# A minibinder for a nucleoside/nucleotide kinase family protein

The target was a nucleoside/nucleotide kinase family protein: MSSQEASADPQDLLARAARLAAGGTPPRSSPWLRREVPPGGTPTQAEGPGGGRRILGIAGPPGAGKSTLAAFLVDSLGPARAVHVPMDGFHLADAELRRLGCLDRKGAPHTFDPYGYAALLRRLRHPREGETVYAPGFDRELEQPVAGSLPVPPEVPLVVTEGNYLLLDEPAWRPVRPLLDECWWVSLDDGIRLARLIDRHVRYGKSPSEAESWVHRSDEANARVVAAGREAADLVVEFPS

The starting binder was: MKYYATNIVDKREDMELLRVIFELDGEEKIGYVNAFKDSDEAKLVYLKDDEVYSKIIPKSDVEYDLLR

In silico complex, binder last:
């Protein structure tokens, strides 16, 4: 296991994402990408439509800054080079969670459709020629997924996807990691992270006491479930630092 | 307003991505400017209070005198 536990300069993170977008030297964590050019041969480009597209995953516990980092990367690179696809679009709808009796656990690993997420990631890696892939987004005011809301045009070379469970080692979630060219883990001091989570829940309509109760009961249970994923990441990042 | 480029983060034939310093509300800030060759405008991205902000700026406001 690498000893790369470090706070990274935003410039360096952005440069690393730019290299992924450009189709530079593939990360060594992707064995099928290690054979680019035969000895004595002329270098070749990606092998047809959708070739050269990379997917960067950003994982970490709730409130660690995953979506902030994703937004920073995508906005700085620009829409011609990167697009953000959140895991949160794969929440099960509230009506289904209610039917299953687990609405009070919304946000837990079993309240998502990870097989649907993996299927989307496969389409993102291998789109048909000229195909815009439409990903679901998550509407924060409705707290519901919205299908067909996030276009990913065929010419965009980098997809940045983020969520709590990208590195979760459970059968339903395990198929996600092989679909990522690289996955970063966002680390943040727990006290700062908890304060941010409480503030977020208050902004979205909970009373301060309801927000505290939810964070300590629900968000922190989810944080414990994903903690081992840190060891599986290609890079551990503090952001913003 | 002026934005002082300090580093080239990425450069392609048709665009450049720069680290800049600039003043916001009396404080020095770091931002990132994505500028395309065929536009007089560029997009500035910066962080404030742990949130991402962006705005369109004139490319003529970017100064290269500090570039390393």
């Amino acid at each position: 296991m690498s000893s790369q536990e470090a706070s990274a300069d935003p410039q360096d993170l952005l440069a690393r994402a730019a290299r992924l977008a450009a189709g530079g030297t593939p990360p060594r964590s992707s064995p099928w990408l290690r054979r680019e050019v035969p000895p004595g041969g002329t270098p070749t480009q990606a092998e047809g439509p959708g070739g050269g597209r990379r997917i960067l995953g950003i994982a970490g516990p709730p409130g660690a800054g995953k979506s902030t980092l994703a937004a920073f990367l995508v906005d700085s690179l620009g829409p011609a080079r990167a697009v953000h696809v959140p895991m949160d679009g794969f929440h099960l709808a509230d009506a289904e969670l209610r039917r299953l009796g687990c609405l009070d656990r919304k946000g837990a690993p079993h309240t998502f459709d990870p097989y649907g997420y993996a299927a989307l990631l496969r389409r993102l890696r291998h789109p048909r020629e000229g195909e815009t892939v439409y990903a679901p987004g998550f509407d924060r005011e409705l707290e519901q997924p919205v299908a067909g809301s996030l276009p990913v045009p065929p010419e965009v070379p980098l997809v940045v996807t983020e969520g709590n469970y990208l590195l979760l080692d459970e059968p339903a979630w395990r198929p996600v990691r092989p679909l990522l060219d690289e996955c970063w883990w966002v680390s943040l001091d727990d006290g700062i992270r908890l304060a941010r989570l409480i503030d977020r829940h208050v902004r979205y309509g909970k009373s301060p006491s309801e927000a505290e109760s939810w964070v300590h009961r629900s968000d922190e249970a989810n944080a414990r479930v994903v903690a081992a994923g840190r060891e599986a990441a290609d890079l551990v990042v503090e952001f913003p630092s | 307003m002026k934005y002082y480029a300090t580093n080239i983060v990425d450069k392609r034939e048709d665009m450049e991505l720069l680290r800049v310093i600039f003043e916001l509300d009396g404080e020095e800030k770091i931002g990132y400017v994505n500028a395309f060759k065929d536009s007089d405008e560029a997009k500035l991205v910066y962080l404030k209070d742990d949130e991402v902000y962006s705005k369109i700026i004139p490319k003529s406001d970017v100064e290269y005198d500090l570039l390393r």

Every structure and outcome here reflects a computer prediction of the interface, not a laboratory measurement.

## The hydrophobic face of the sheet

L47E+V52F was likely a large setback. In the starting binder, L47 on strand 4 lay against target F72 and F239, and V52 on strand 5 against target A71 and F72. The mutant could not be placed reliably. A buried charge or an oversized ring may have been responsible, but the pair did not separate them.

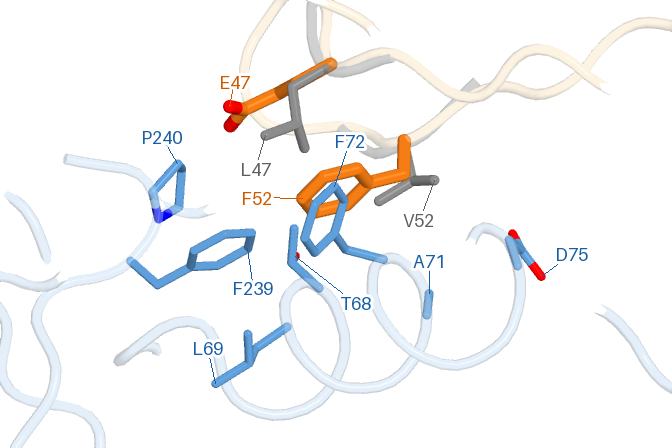
L47E+V52F overlaid on the incumbent's pose, with old side chains gray, new ones orange, and target residues including A71, F72 and F239 blue. The close-ups each come from a single predicted structure, whose polar contacts are dashed; only those that persist from model to model count as bonds in the text.

When V9K+V52L was introduced into the incumbent, still the starting design, predicted binding was greatly weakened. Binder V9 had covered target L14 and A15, and no dependable pose remained. Lysine plausibly suited that nonpolar helix surface poorly, although the longer leucine could also have crowded target F72.

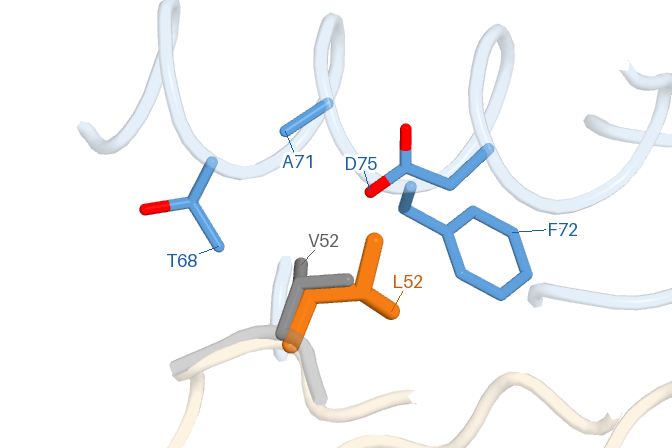
V52L overlaid on the incumbent's pose, near target T68, A71, F72 and D75.

## The loop and the neighbouring strands

Per the model, F36E+D50Y probably enhanced recognition of the target greatly. Binder position 36 made no lasting contact with either side chain. D50 had touched target P240 and formed a salt bridge with R196, whereas Y50 spread across target L188, I192, R196, F239 and S241 and made a backbone hydrogen bond to R196.

Elsewhere, binder K43 gained a salt bridge with target D75. The ring's broad burial was the likelier source of the gain, though it was not isolated. Both mutations were carried forward.

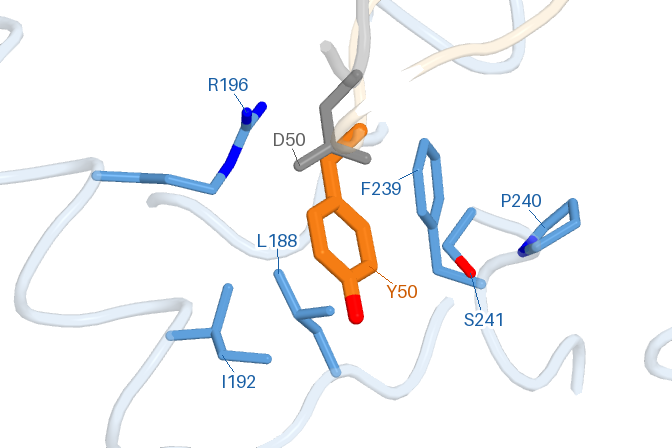
D50Y among target L188, I192, R196, F239, P240 and S241.

With L17T+Y32V in place, the modelled binder appeared to underperform the incumbent badly. L17 had rested on target L14 and S76, which threonine only grazed. Valine at 32 still reached target L14 and F72 but gave up tyrosine's contacts with target P10 and Q11, including a hydrogen bond to the Q11 backbone. The smaller side chains probably left this region underfilled.

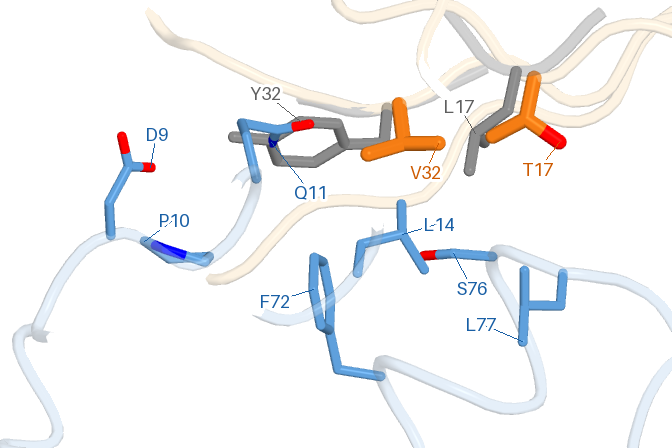
L17T+Y32V beside target P10, Q11, L14, F72 and S76.

## Charges along the strands

R12T was likely an improvement. Binder R12 on strand 1 had pressed against target R81, bringing two positive charges together, while threonine hardly reached it. Relief of that repulsion was the natural inference, and R12T joined the incumbent.

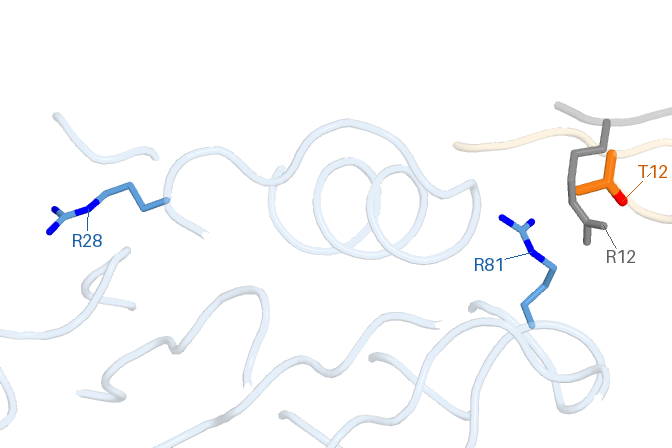
R12T with target R28 and R81.

When V45L+E51R was introduced, predicted binding fell sharply. Binder V45 had fitted against target F72, D75 and S76, and binder E51 had formed a salt bridge with target R196. The mutant had no trustworthy placement. Leucine may have overfilled the valine's space, or arginine may have repelled R196.

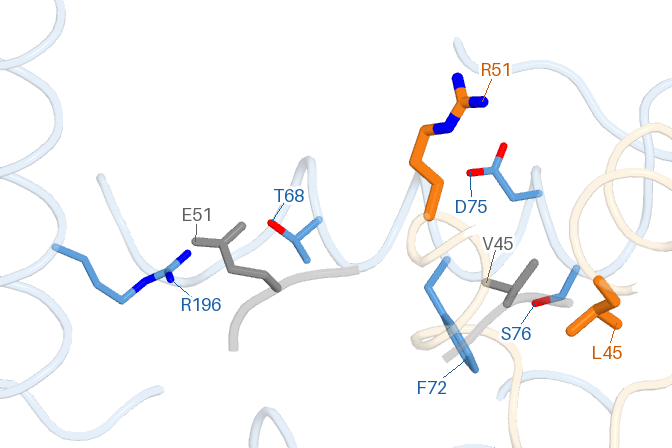
V45L+E51R overlaid on the incumbent's pose, near target F72, D75, S76 and R196.

Per the model, E51K probably left recognition intact. The salt bridge to target R196 disappeared, and lysine merely brushed target T68. That bridge therefore seemed dispensable, which cast suspicion on V45L in the previous mutant, although arginine need not behave like lysine. The incumbent kept E51.

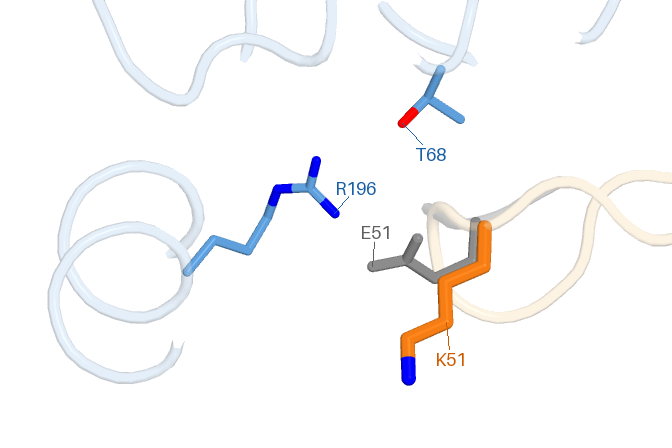
E51K with target T68 and R196.

## Strands 1 to 3 against the target's helices

With D10E+Y32K in place, the binder appeared in prediction to fall far short of the incumbent. Binder D10 had touched target A18 and paired with R81, while binder Y32 had covered target P10, Q11, L14 and F72. No credible pose emerged. Replacing a well-packed ring with a charge was a plausible cause, though lengthening the acid may also have mattered.

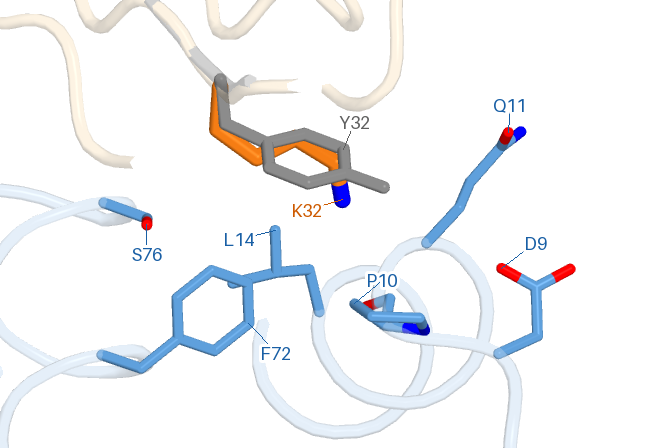
Y32K overlaid on the incumbent's pose, near target P10, Q11, L14 and F72.

L17F was likely a major setback. Phenylalanine met target L14 and S76 just as leucine had, and binder K43 lost its packing against target D75. These contacts did not readily explain so large a drop; perhaps the rigid ring fitted poorly in a space suited to leucine.

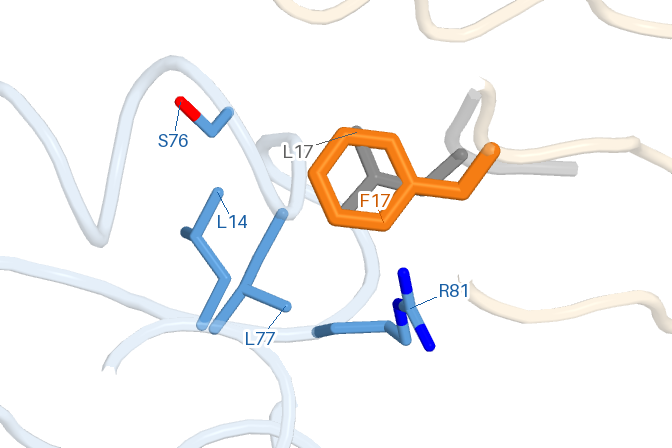
L17F beside target L14, S76, L77 and R81.

When L17Q+N34M was introduced, computed binding was much weaker. Binder Q17 retained contact with target L14 and hydrogen-bonded to the S76 backbone. However, binder N34 had hydrogen-bonded to the backbone of target S76 and L77, and methionine only skimmed that stretch. The new bond apparently did not compensate for losing the asparagine's amide, the leucine's nonpolar surface, or both.

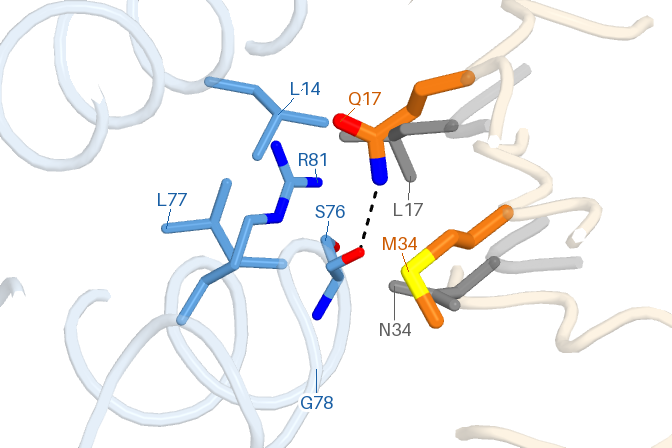
L17Q+N34M with target L14, S76, L77, G78 and R81.

## Strands 1 and 4

Per the model, N7F+L47F probably left recognition about where it was. Binder position 7 lay against target Q11 before and after. F47 kept leucine's contacts with target P10 and F72 and added F239 and P240. Both sites seemed to accept a ring, but the extra contact brought no net gain, and neither mutation was kept.

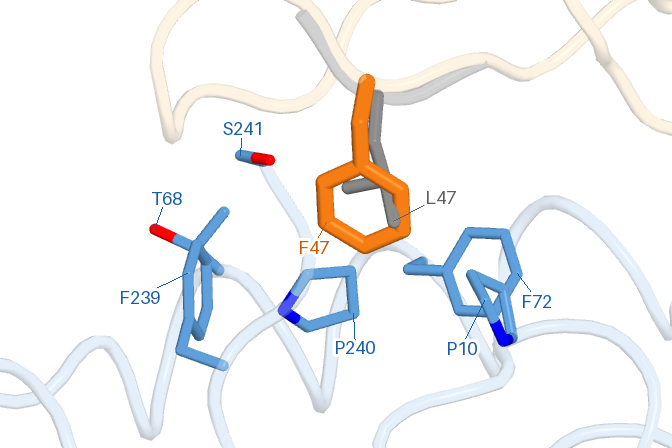
L47F among target P10, F72, F239 and P240.

With K43Y+L47R in place, the modelled binder appeared to trail the incumbent by a wide margin. Y43 still touched target D75 but could not form lysine's salt bridge, and R47 put a charge against target F72 and F239. Binder Y50 also lost its hold on target L188 and F239 and its hydrogen bond to R196, suggesting that the disturbance spread into the loop.

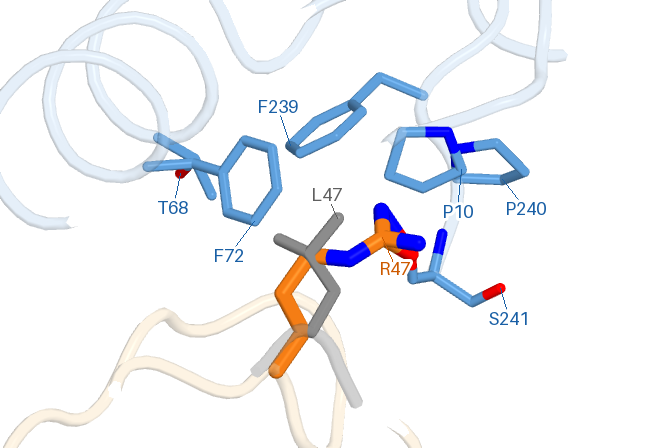
L47R among target P10, F72, F239 and P240.

N7L+D10N was likely a severe setback. Binder L7 still met target Q11 and binder N10 still met target A18, but the neutral amide lost the salt bridge to target R81. Since position 7 had tolerated phenylalanine in another pair, the missing charge was the more probable cause, though it was not tested alone.

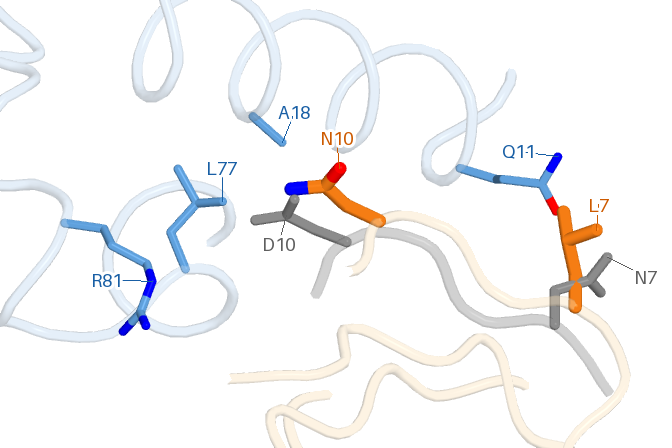
N7L+D10N with target Q11, A18, L77 and R81.

## Around the turn between strands 4 and 5

When K2T+E51K was introduced, predicted binding was essentially unchanged. Binder position 2 had no consistent contact with the target in either form. K51 again exchanged the bridge to target R196 for a glancing touch on T68, supporting the view that this ion pair contributed little. The incumbent stayed as it was.

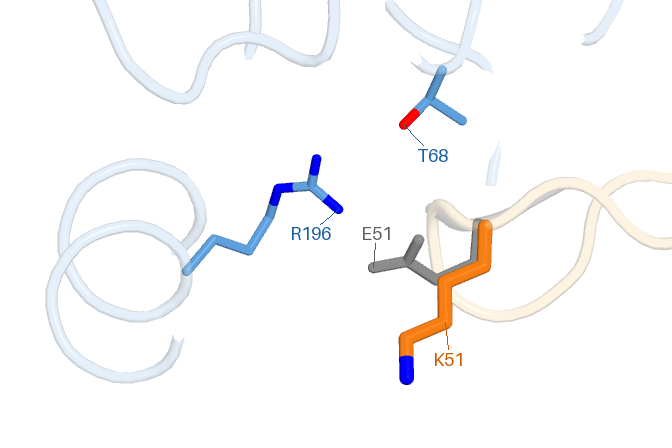
E51K near target T68 and R196.

Per the model, D49F+Y50N probably impaired recognition severely. Binder D49 had only skirted target R196 and S241, whereas Y50 had covered the patch formed by target L188, I192, R196 and F239 to S241. The mutant could not be positioned with confidence. Loss of the tyrosine ring was the simplest explanation, though F49 might also have altered the turn.

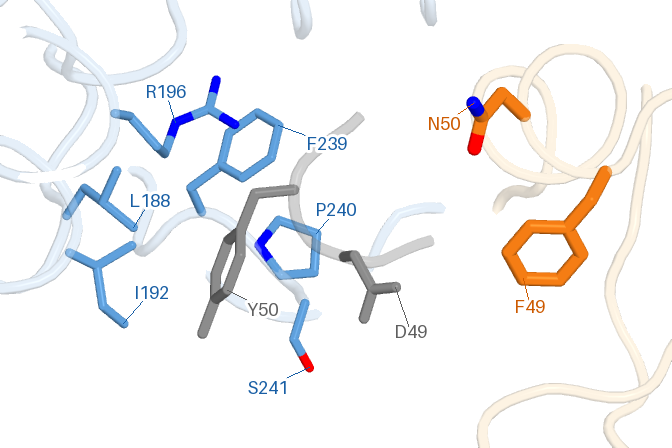
D49F+Y50N overlaid on the incumbent's pose, near target L188, I192, R196, F239 and S241.

With K43M+Y50R in place, the binder was predicted to underperform the incumbent heavily. M43 no longer engaged target D75. R50 touched target S241 and hydrogen-bonded to the F239 backbone, but it abandoned target L188 and I192 and brought a positive charge close to R196, which lost its bridge to binder E51. Lost packing, repulsion and the missing D75 pairing could each have contributed.

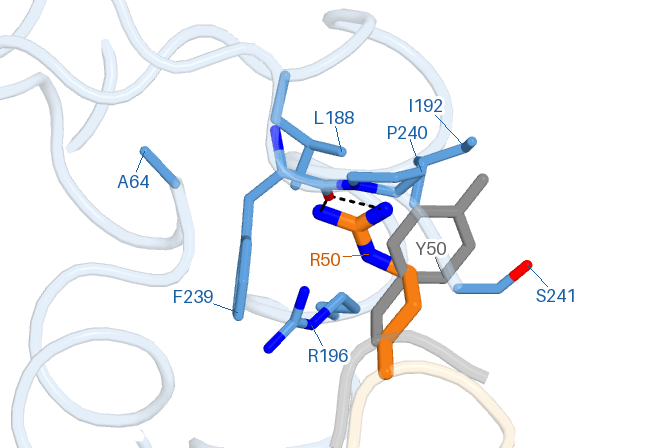
Y50R among target L188, I192, R196, F239 and S241.

## The whole interface

The best design of the series carried F36E+D50Y and R12T. It had a confidently modelled interface and was predicted to bind far better than the start.

Its sequence was: MKYYATNIVDKTEDMELLRVIFELDGEEKIGYVNAEKDSDEAKLVYLKDYEVYSKIIPKSDVEYDLLR

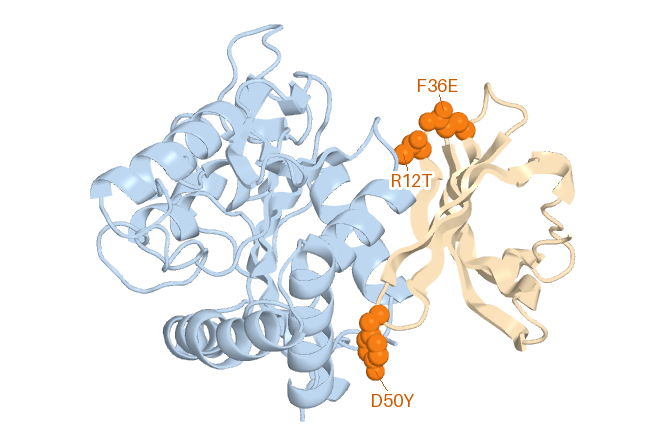
The final complex, with the target pale blue, the binder pale orange, and the side chains from R12T, F36E and D50Y as orange spheres.

The predictions favored a closely fitted nonpolar sheet over target L14 and F72, built from binder V9, L17, Y32, V45, L47 and V52. Position 47 accepted phenylalanine, but position 17 did not. Mutants that enlarged 45 or 52, shrank 17 and 32, or put a charge on this face all fared much worse, although those mutations came in pairs.

Among polar contacts, the predictions favored keeping binder D10 opposite target R81, binder K43 opposite target D75, and binder N34 on the backbone of target S76 and L77, again on evidence from pairs. The salt bridge from binder position 51 appeared optional. They also favored tyrosine at binder position 50, lying across target L188, I192 and F239, and a small neutral residue at 12, with positive charge at those two positions best avoided beside target R196 and R81.